Designing a minibinder against a Mesorhizobium PemK/MazF toxin

This site asks one small protein to cover exposed aromatic and aliphatic side chains on a set of strands while also satisfying nearby charges and backbone groups that would otherwise bond to water. The target is a PemK/MazF family toxin of a type II toxin-antitoxin system from an unclassified Mesorhizobium, and the binder has 76 residues. All structures and binding outcomes here are computational estimates, and none has been measured.

Target sequence: MPEPGDIVWCKFPYTRGKPGPVARPTLVRANAVYENPETGTLYGSVEVSYGTGEFTEEQEKIDLVIKNWDAVKRCGLHKPTRFSLDPANRKNLIWCEEFFVPSDYLRDAQVHIGRLGEAETAQMRERLIRRGLLAAES

Starting binder: GVEEKIQKILKKHQKKFSKYDAKNAKDFPKSVTIAVQFYADIKALMDSIPKKYRKDVKKSAEKLLDKNGLEDFNMP

Co-folded model of the target and the binder:
Amino acid sequence: MPEPGDIVWCKFPYTRGKPGPVARPTLVRANAVYENPETGTLYGSVEVSYGTGEFTEEQEKIDLVIKNWDAVKRCGLHKPTRFSLDPANRKNLIWCEEFFVPSDYLRDAQVHIGRLGEAETAQMRERLIRRGLLAAES
Amino acid sequence: GVEEKIQKILKKHQKKFSKYDAKNAKDFPKSVTIAVQFYADIKALMDSIPKKYRKDVKKSAEKLLDKNGLEDFNMP
């Protein structure tokens, strides 16, 4: 079960309930778990923010951007990546093989890519606060 | 029947969802947790009914999620 700050391969949906065409890096923002008390069956969901290698100048100011090569490698990414912090691009998906699959092009890759470091987490928090999406700590 | 079963699940979870506002940041994690429980109940129902009813069950389940601010949450 991935945890907040983890980076995972996900067929991020364009349409509700339909996996996207390709697995892409996504940033885990939250998770939820339920165990059925009668069967012991575990169900989970993961909240993910969409990642892309495409940047605009405006996006670099408001989203989580990982483009310093040391940071890219430290996070487990293979290239500079931007994670959208727009709430419209954040999805809650059932943790299942329909959405969370390794990259087709990296046959030995696992679903887990890596995780944010402290610097990247701080950048994300600052940008969320600046946009009014996270309360400044009192 | 199937209709009775789906209405029971919908009522149960609507009652749970109504305790929280998914637009409120403090409530949202609770709403998501309820959605996972709802997914589990819907999946169990779908596994127990003829295939011809599954589209309608899914549509009804998605409608409840939309009503409660969980538009992106998938159903089986």

In the starting model, binder helix 2 lays V36, Q37, Y39 and A40 across a patch formed by target Y34, Y43 and I94. From helix 3, E62 and D66 meet the target's loop residue R16. The binder's C-terminal loop, its tail, hydrogen-bonds to that same arginine through its backbone and sets F73 against target S45, N92 and I94. Each round builds on the best design so far and is compared with it.

Round 1. V36L + A40V is predicted to be tolerated, with no clear gain, so the starting design stays. On helix 2, the longer L36 adds target A32, V33 and G44 to its contacts, while V40 meets the same tyrosines as the alanine. Binder Y39 loses target Y43 and binder N74 stops packing against I94, which may offset the extra coverage.

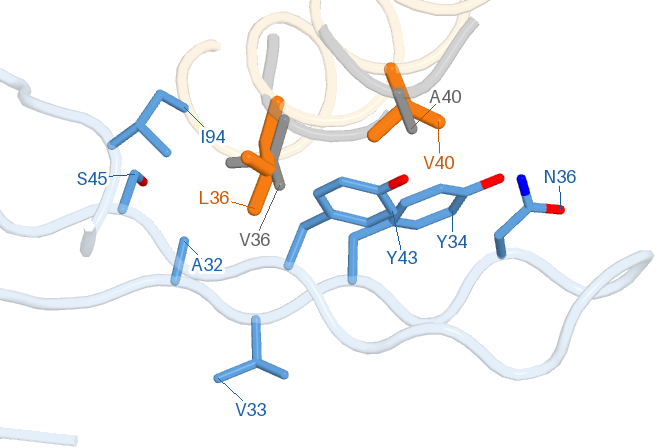
V36L + A40V beside target A32, V33, Y34 and Y43, with old side chains gray, new ones orange and target residues blue. Here and below, any dashes link polar atoms that lie close in one sampled model; the discussion ignores those that don't recur across predictions.

Round 2. T33A + A40V is predicted to be very damaging. Originally T33 only grazes target A32 and A40 rests on target Y34 and Y43; the variant has no reliable bound arrangement. Since V40 is tolerated alongside L36, suspicion falls on T33A, although its meagre contact does not explain the loss.

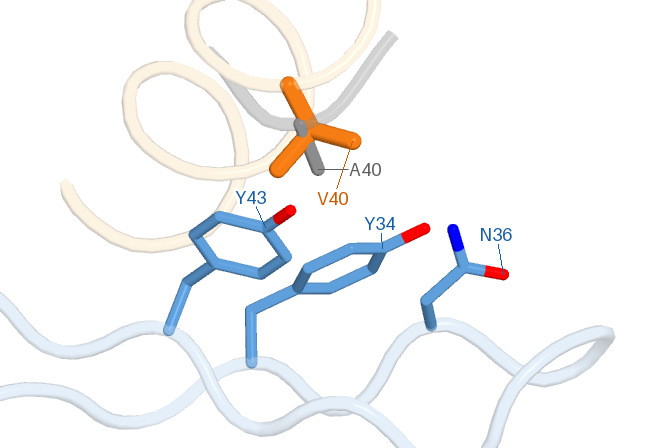
A40V near target Y34, N36 and Y43.

Round 3. With V36T + F73S, computed binding goes down sharply. Both swaps put hydroxyls where nonpolar groups meet the target, V36 at the tyrosines and F73 at S45, N92 and I94. Lost hydrophobic burial is a plausible cause, but the variant cannot be placed with confidence.

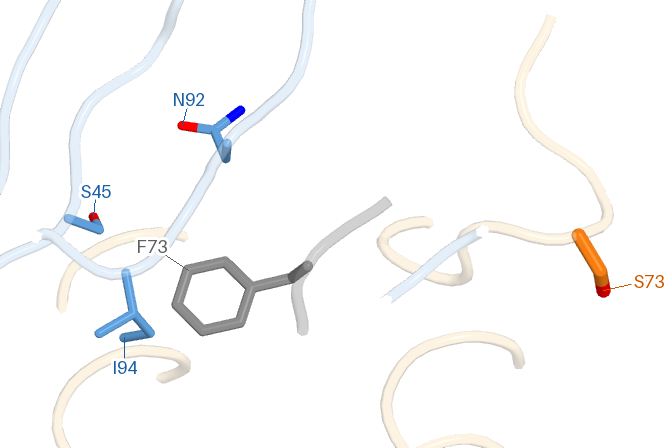
F73S near target S45, N92 and I94, with the variant laid onto the earlier design's pose.

Round 4. F28R + L70G is predicted to strengthen binding greatly. On helix 2, F28 hardly reaches target E47 and N92, whereas R28 forms a salt bridge with E47, a more natural partner for arginine than for a phenyl ring. G70 keeps the backbone hydrogen bond to target R16. Binder V36 gains target G44 and binder K58 bonds to the backbone of G17, while some contacts lapse, including binder V32 with N92. The charge pair is an attractive explanation, but neither swap is tested alone. Both are carried forward.

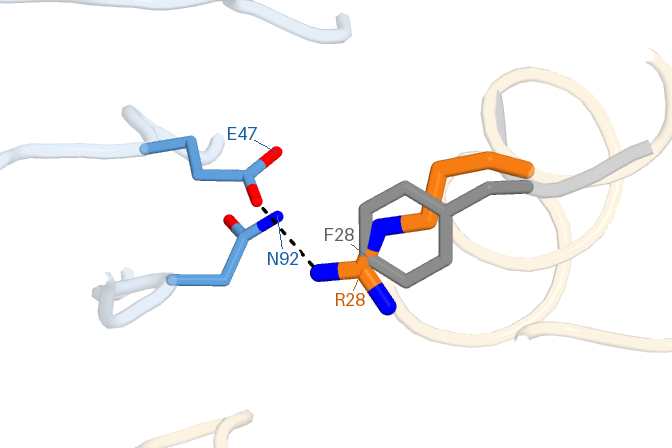
F28R beside target E47 and N92.

Round 5. F73W + N74Y gives a much poorer predicted binder. In the best design so far, N74 nestles among target P13, G17, L93 and F99, hydrogen-bonding to the backbones of G17 and N92 while its own backbone pairs with N92 and I94. Tyrosine keeps the pairing and bonds to target K91, but gives up the amide's hydrogen bonds. W73 retains the phenylalanine's partners, so the lost amide is the more visible suspect, though either larger ring could crowd the site.

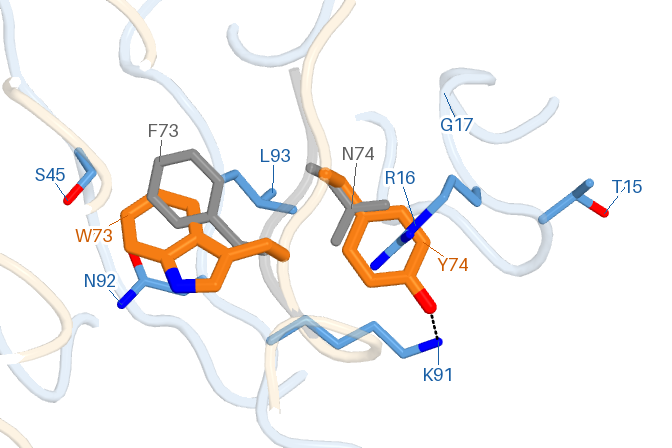
F73W + N74Y among target T15, R16, G17, S45, K91 and N92.

Round 6. F73L + P76L is expected to reduce affinity severely. L73 touches target L93 and I94 but loses S45, N92 and the backbone bond to R16. The terminal proline lies against target I94, C96, E98 and F99, whereas L76 finds no lasting contact. The binder shifts, suggesting that the tail needs particular shapes as well as hydrophobicity.

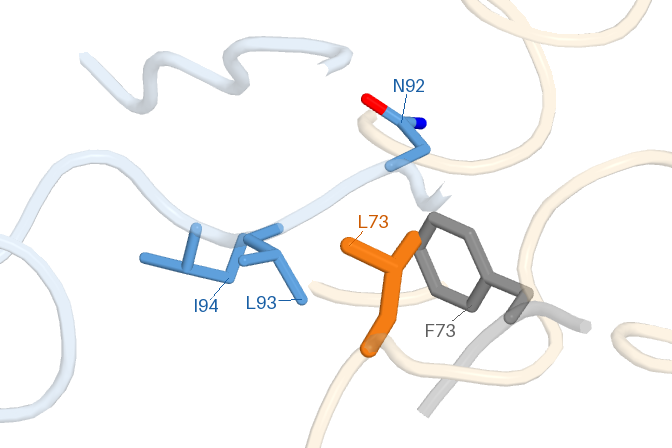
F73L near target N92, L93 and I94, with the old binder laid onto the new pose.

Round 7. F17L + V36I is predicted to weaken binding greatly. Binder position 17, in helix 1, has no stable target contact either way, so any effect there probably comes through the fold. I36 stays on the target tyrosines and trades G44 for A32 and S45. Farther off, binder N74 loses hydrogen bonds to target G17, N92 and I94, so altered helix packing may be unsettling the tail.

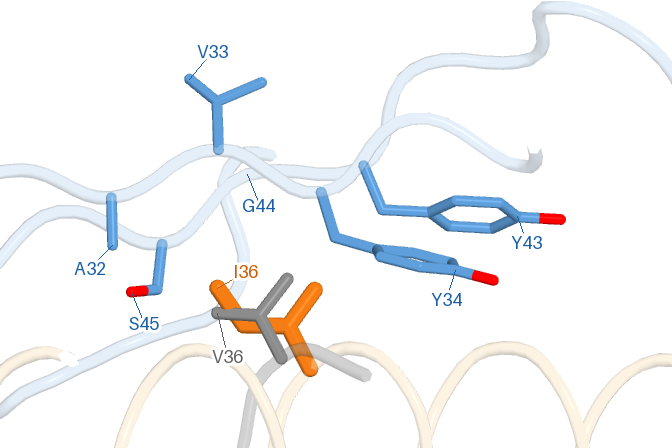
V36I among target A32, Y34, Y43, G44 and S45.

Round 8. After E62K + D66K, computed binding falls steeply. Both helix 3 acids contact target R16, D66 through a salt bridge. K62 loses that contact, and K66 puts a positive charge beside the arginine. The binder moves, and its G70 and E71 lose their backbone bonds to R16, consistent with repulsion disrupting the whole arrangement around this residue.

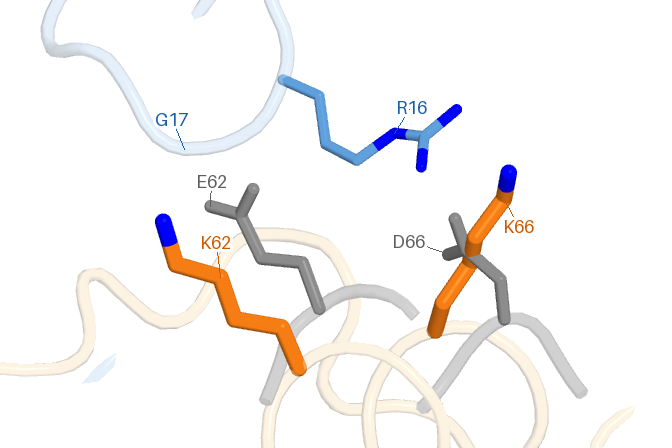
E62K + D66K near target R16 and G17.

Round 9. E62D + M75E is predicted to be highly damaging, and no trustworthy complex emerges. Beforehand, E62 leans on target R16 and M75 only brushes target G17, I94 and F99. A carboxylate near those hydrophobic side chains could be costly, but such light contacts do not settle the cause.

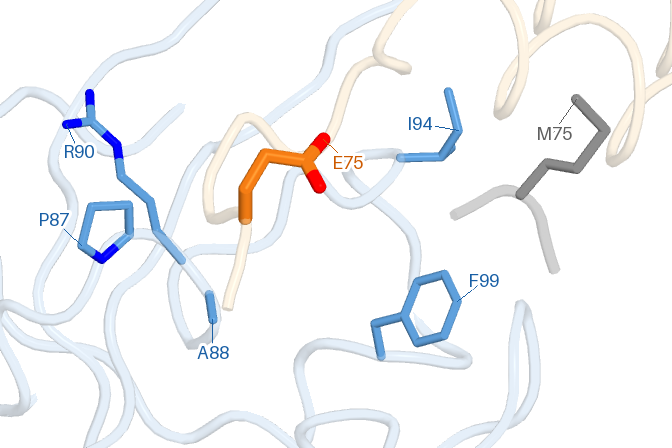
M75E near target R90, I94 and F99, with the variant laid onto the earlier design's pose.

Round 10. N74M + P76Y makes a far poorer predicted binder. M74 still packs against target P13 and L93 and makes main-chain bonds, but it lacks the amide and loses the pairing with I94. Y76 leaves the proline's seat and merely skims target R16 and G17. Binder R28 also ends up near target R90, possibly adding repulsion to a less well seated tail.

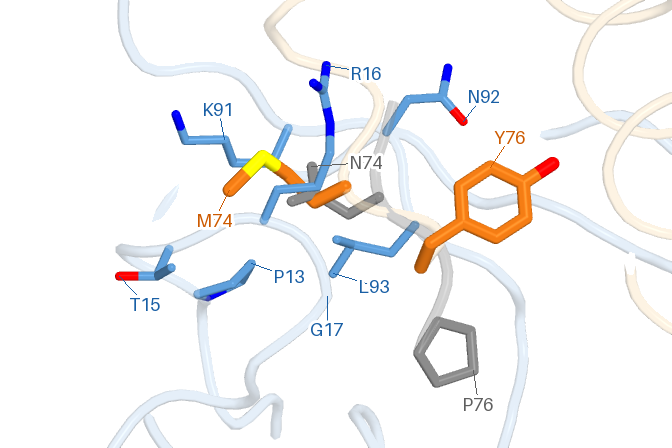
N74M + P76Y among target P13, R16, G17, N92 and L93.

Round 11. N74Q + P76E is predicted to weaken binding. Glutamine preserves the amide, yet Q74 only touches target G17, without the asparagine's hydrogen bonds, and the binder shifts. E76 has no persistent contact. The extra methylene may misplace the amide, or the new acid may be unwelcome near target E98.

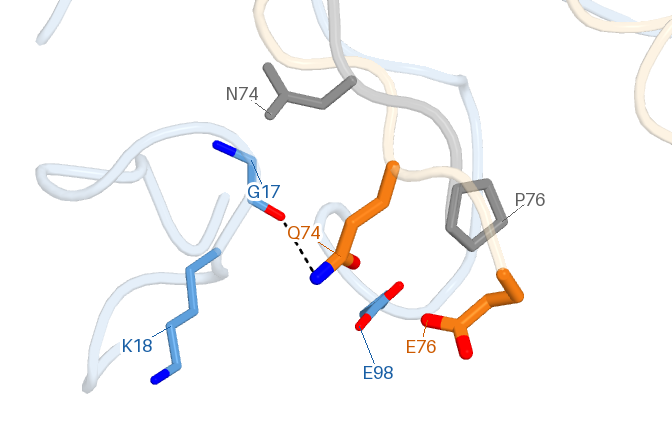
N74Q + P76E near target G17, K18 and E98, with the old binder laid onto the new pose.

Round 12. V36A + N74L is expected to reduce affinity greatly. Alanine offers less surface to target Y34, Y43 and G44, and leucine, though close to asparagine in size, has no side-chain groups to bond with the target backbone. Helix and tail may therefore loosen together, but the modelled placement is too uncertain to show it.

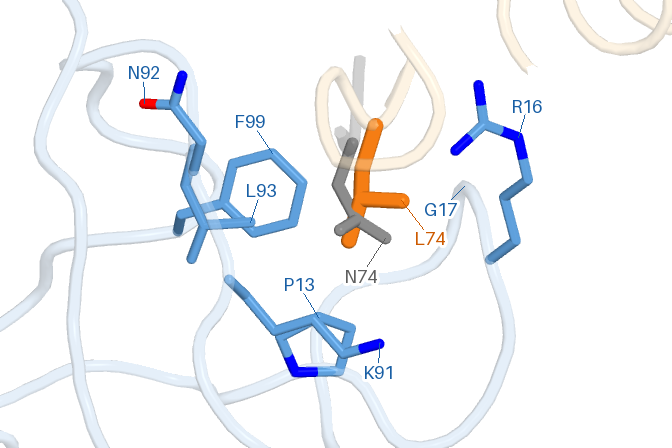
N74L among target P13, G17, N92, L93 and F99.

Round 13. E62D + G70L is predicted to be advantageous. The shorter D62 still lies against target R16, and the restored L70 keeps its backbone bond to it. Binder K58 loses its bond to target G17, so the contacts do not explain the gain; leucine may simply make the tail less flexible than glycine does. Both swaps join R28 in the best design so far. The result also points toward M75E as the liability in round 9.

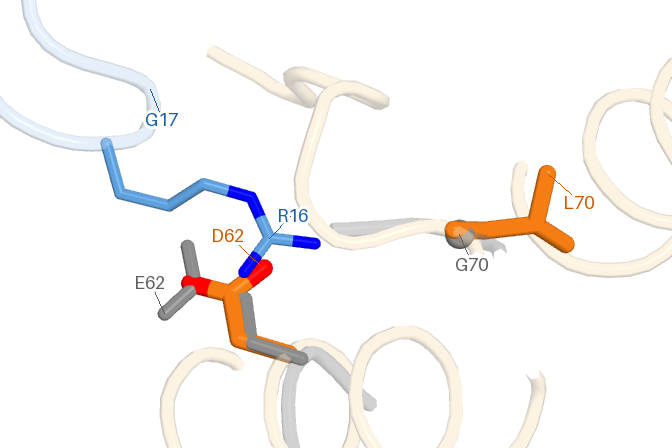
E62D + G70L beside target R16 and G17.

Round 14. E71R + M75I leaves computed binding about level, and neither swap is kept. Binder position 71 bonds to target R16 through its backbone, which probably explains why the bond survives a charge reversal. I75, like the methionine, makes only glancing contact with target G17, I94 and F99.

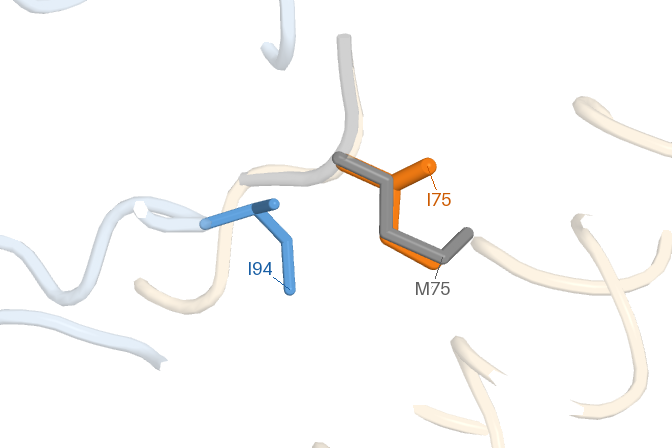
M75I beside target I94.

Round 15. V36T + D62E is predicted to be tolerated, without displacing the best design so far. T36 loses target Y34 but keeps Y43 and G44 and hydrogen-bonds to S45, which may pay for burying its hydroxyl. That makes F73S the likelier culprit in round 3. E62 still meets target R16, and binder K58 regains G17. Binder R28 exchanges its salt bridge for a hydrogen bond to target N92.

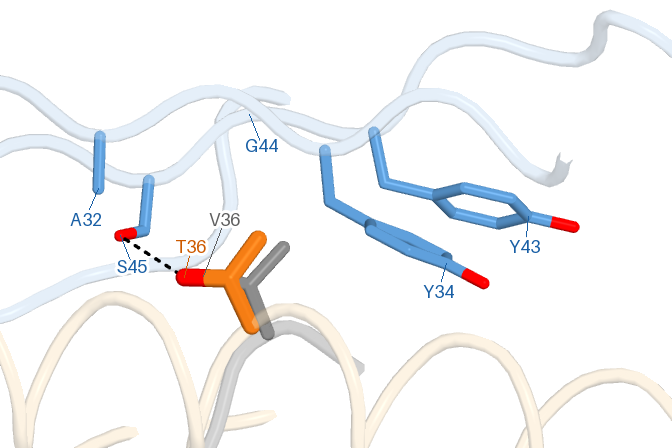
V36T among target Y34, Y43, G44 and S45.

Round 16. With Y39W + L70V, expected affinity is essentially unchanged, and the pair is not kept. On helix 2, W39 holds target I94 but lets go of Y43, while V70 preserves the backbone bond to R16. Binder D72 gains a hydrogen bond to target N92, and R28 again loses its bridge to target E47, so that charge pair appears replaceable.

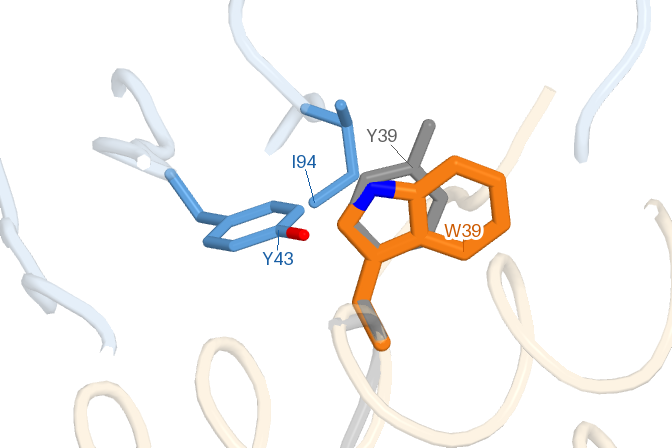
Y39W beside target Y43 and I94.

Round 17. A40K + E71W sends computed binding far down. A40 fits closely against target Y34 and Y43, whereas K40 replaces that packing with a hydrogen bond to Y43. Its helix neighbours V36, Q37 and Y39 lose target G44, Y34 and Y43 respectively, as though the long, charged side chain pries the helix away. W71 keeps the backbone bond to target R16 and adds A88, but cannot be cleared of blame.

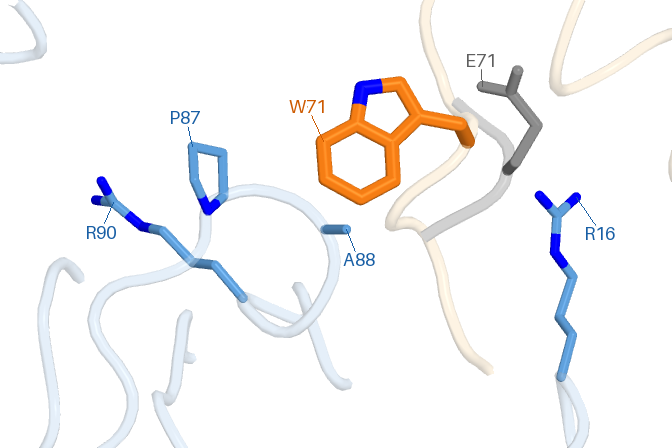
E71W near target R16, P87, A88 and R90.

Round 18. L70D + P76G is predicted to weaken binding markedly. D70 keeps the backbone bond to target R16, but G76 retains only faint contact with target G17, E98 and F99. Binder E71 loses its bond to R16, and N74 its side-chain bond to target N92. Replacing rigid proline with glycine plausibly loosens the tail, though the added acid may contribute.

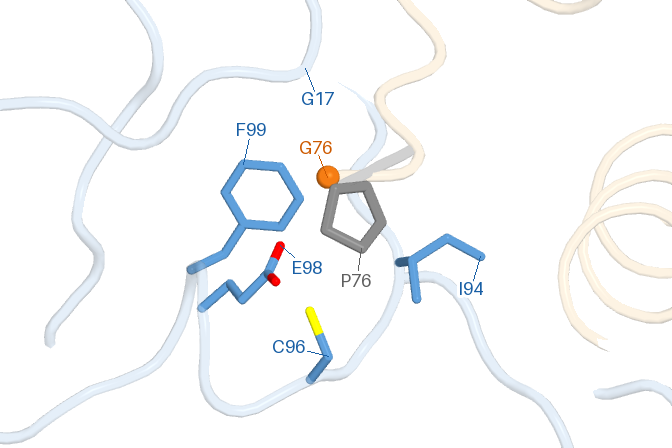
P76G near target I94, C96, E98 and F99.

The best design overall is the one from round 13, a far better predicted binder than the start, with a confidently modelled interface. Because position 70 returns to leucine, its net change is just F28R + E62D.

Final binder: GVEEKIQKILKKHQKKFSKYDAKNAKDRPKSVTIAVQFYADIKALMDSIPKKYRKDVKKSADKLLDKNGLEDFNMP

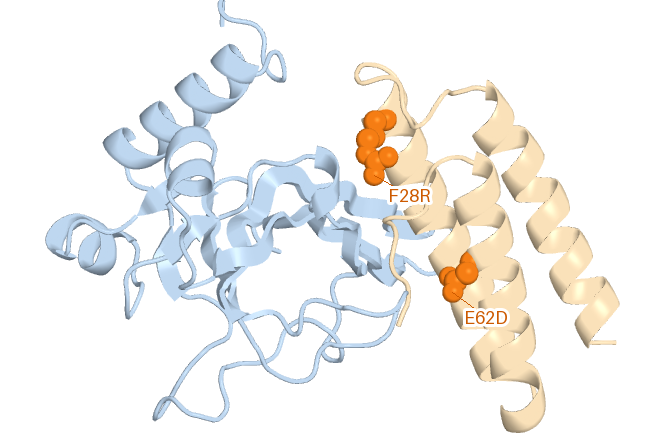
The whole final complex, target pale blue and binder pale orange, with the side chains changed by F28R + E62D as orange spheres.

Against this target, the predictions favor a compact helix face over target Y34 and Y43. Valine suits binder position 36 and alanine suits 40, with an aromatic at 39 reaching target I94. Leucine or threonine at 36 is tolerated in the pairs tried, whereas pairs containing I36, A36 or K40 fare badly, and V40 depends on its partner swap. At binder position 28, the favored designs carry arginine, able to reach target E47 or N92.

Around target R16, the predictions favor acids on helix 3, aspartate at 66 and aspartate or glutamate at 62, and disfavor turning both into lysine. Binder positions 70 and 71 work through their backbones and accept some variety. The rest of the tail looks less forgiving, with phenylalanine preferred at 73 against the target strands, asparagine at 74 to bond to the target backbone, and proline at 76 against target I94 and F99. Every pair that alters one of these three lowers predicted binding, although none is changed alone. The models favor leaving them intact and keeping an acid out of neighbouring position 75.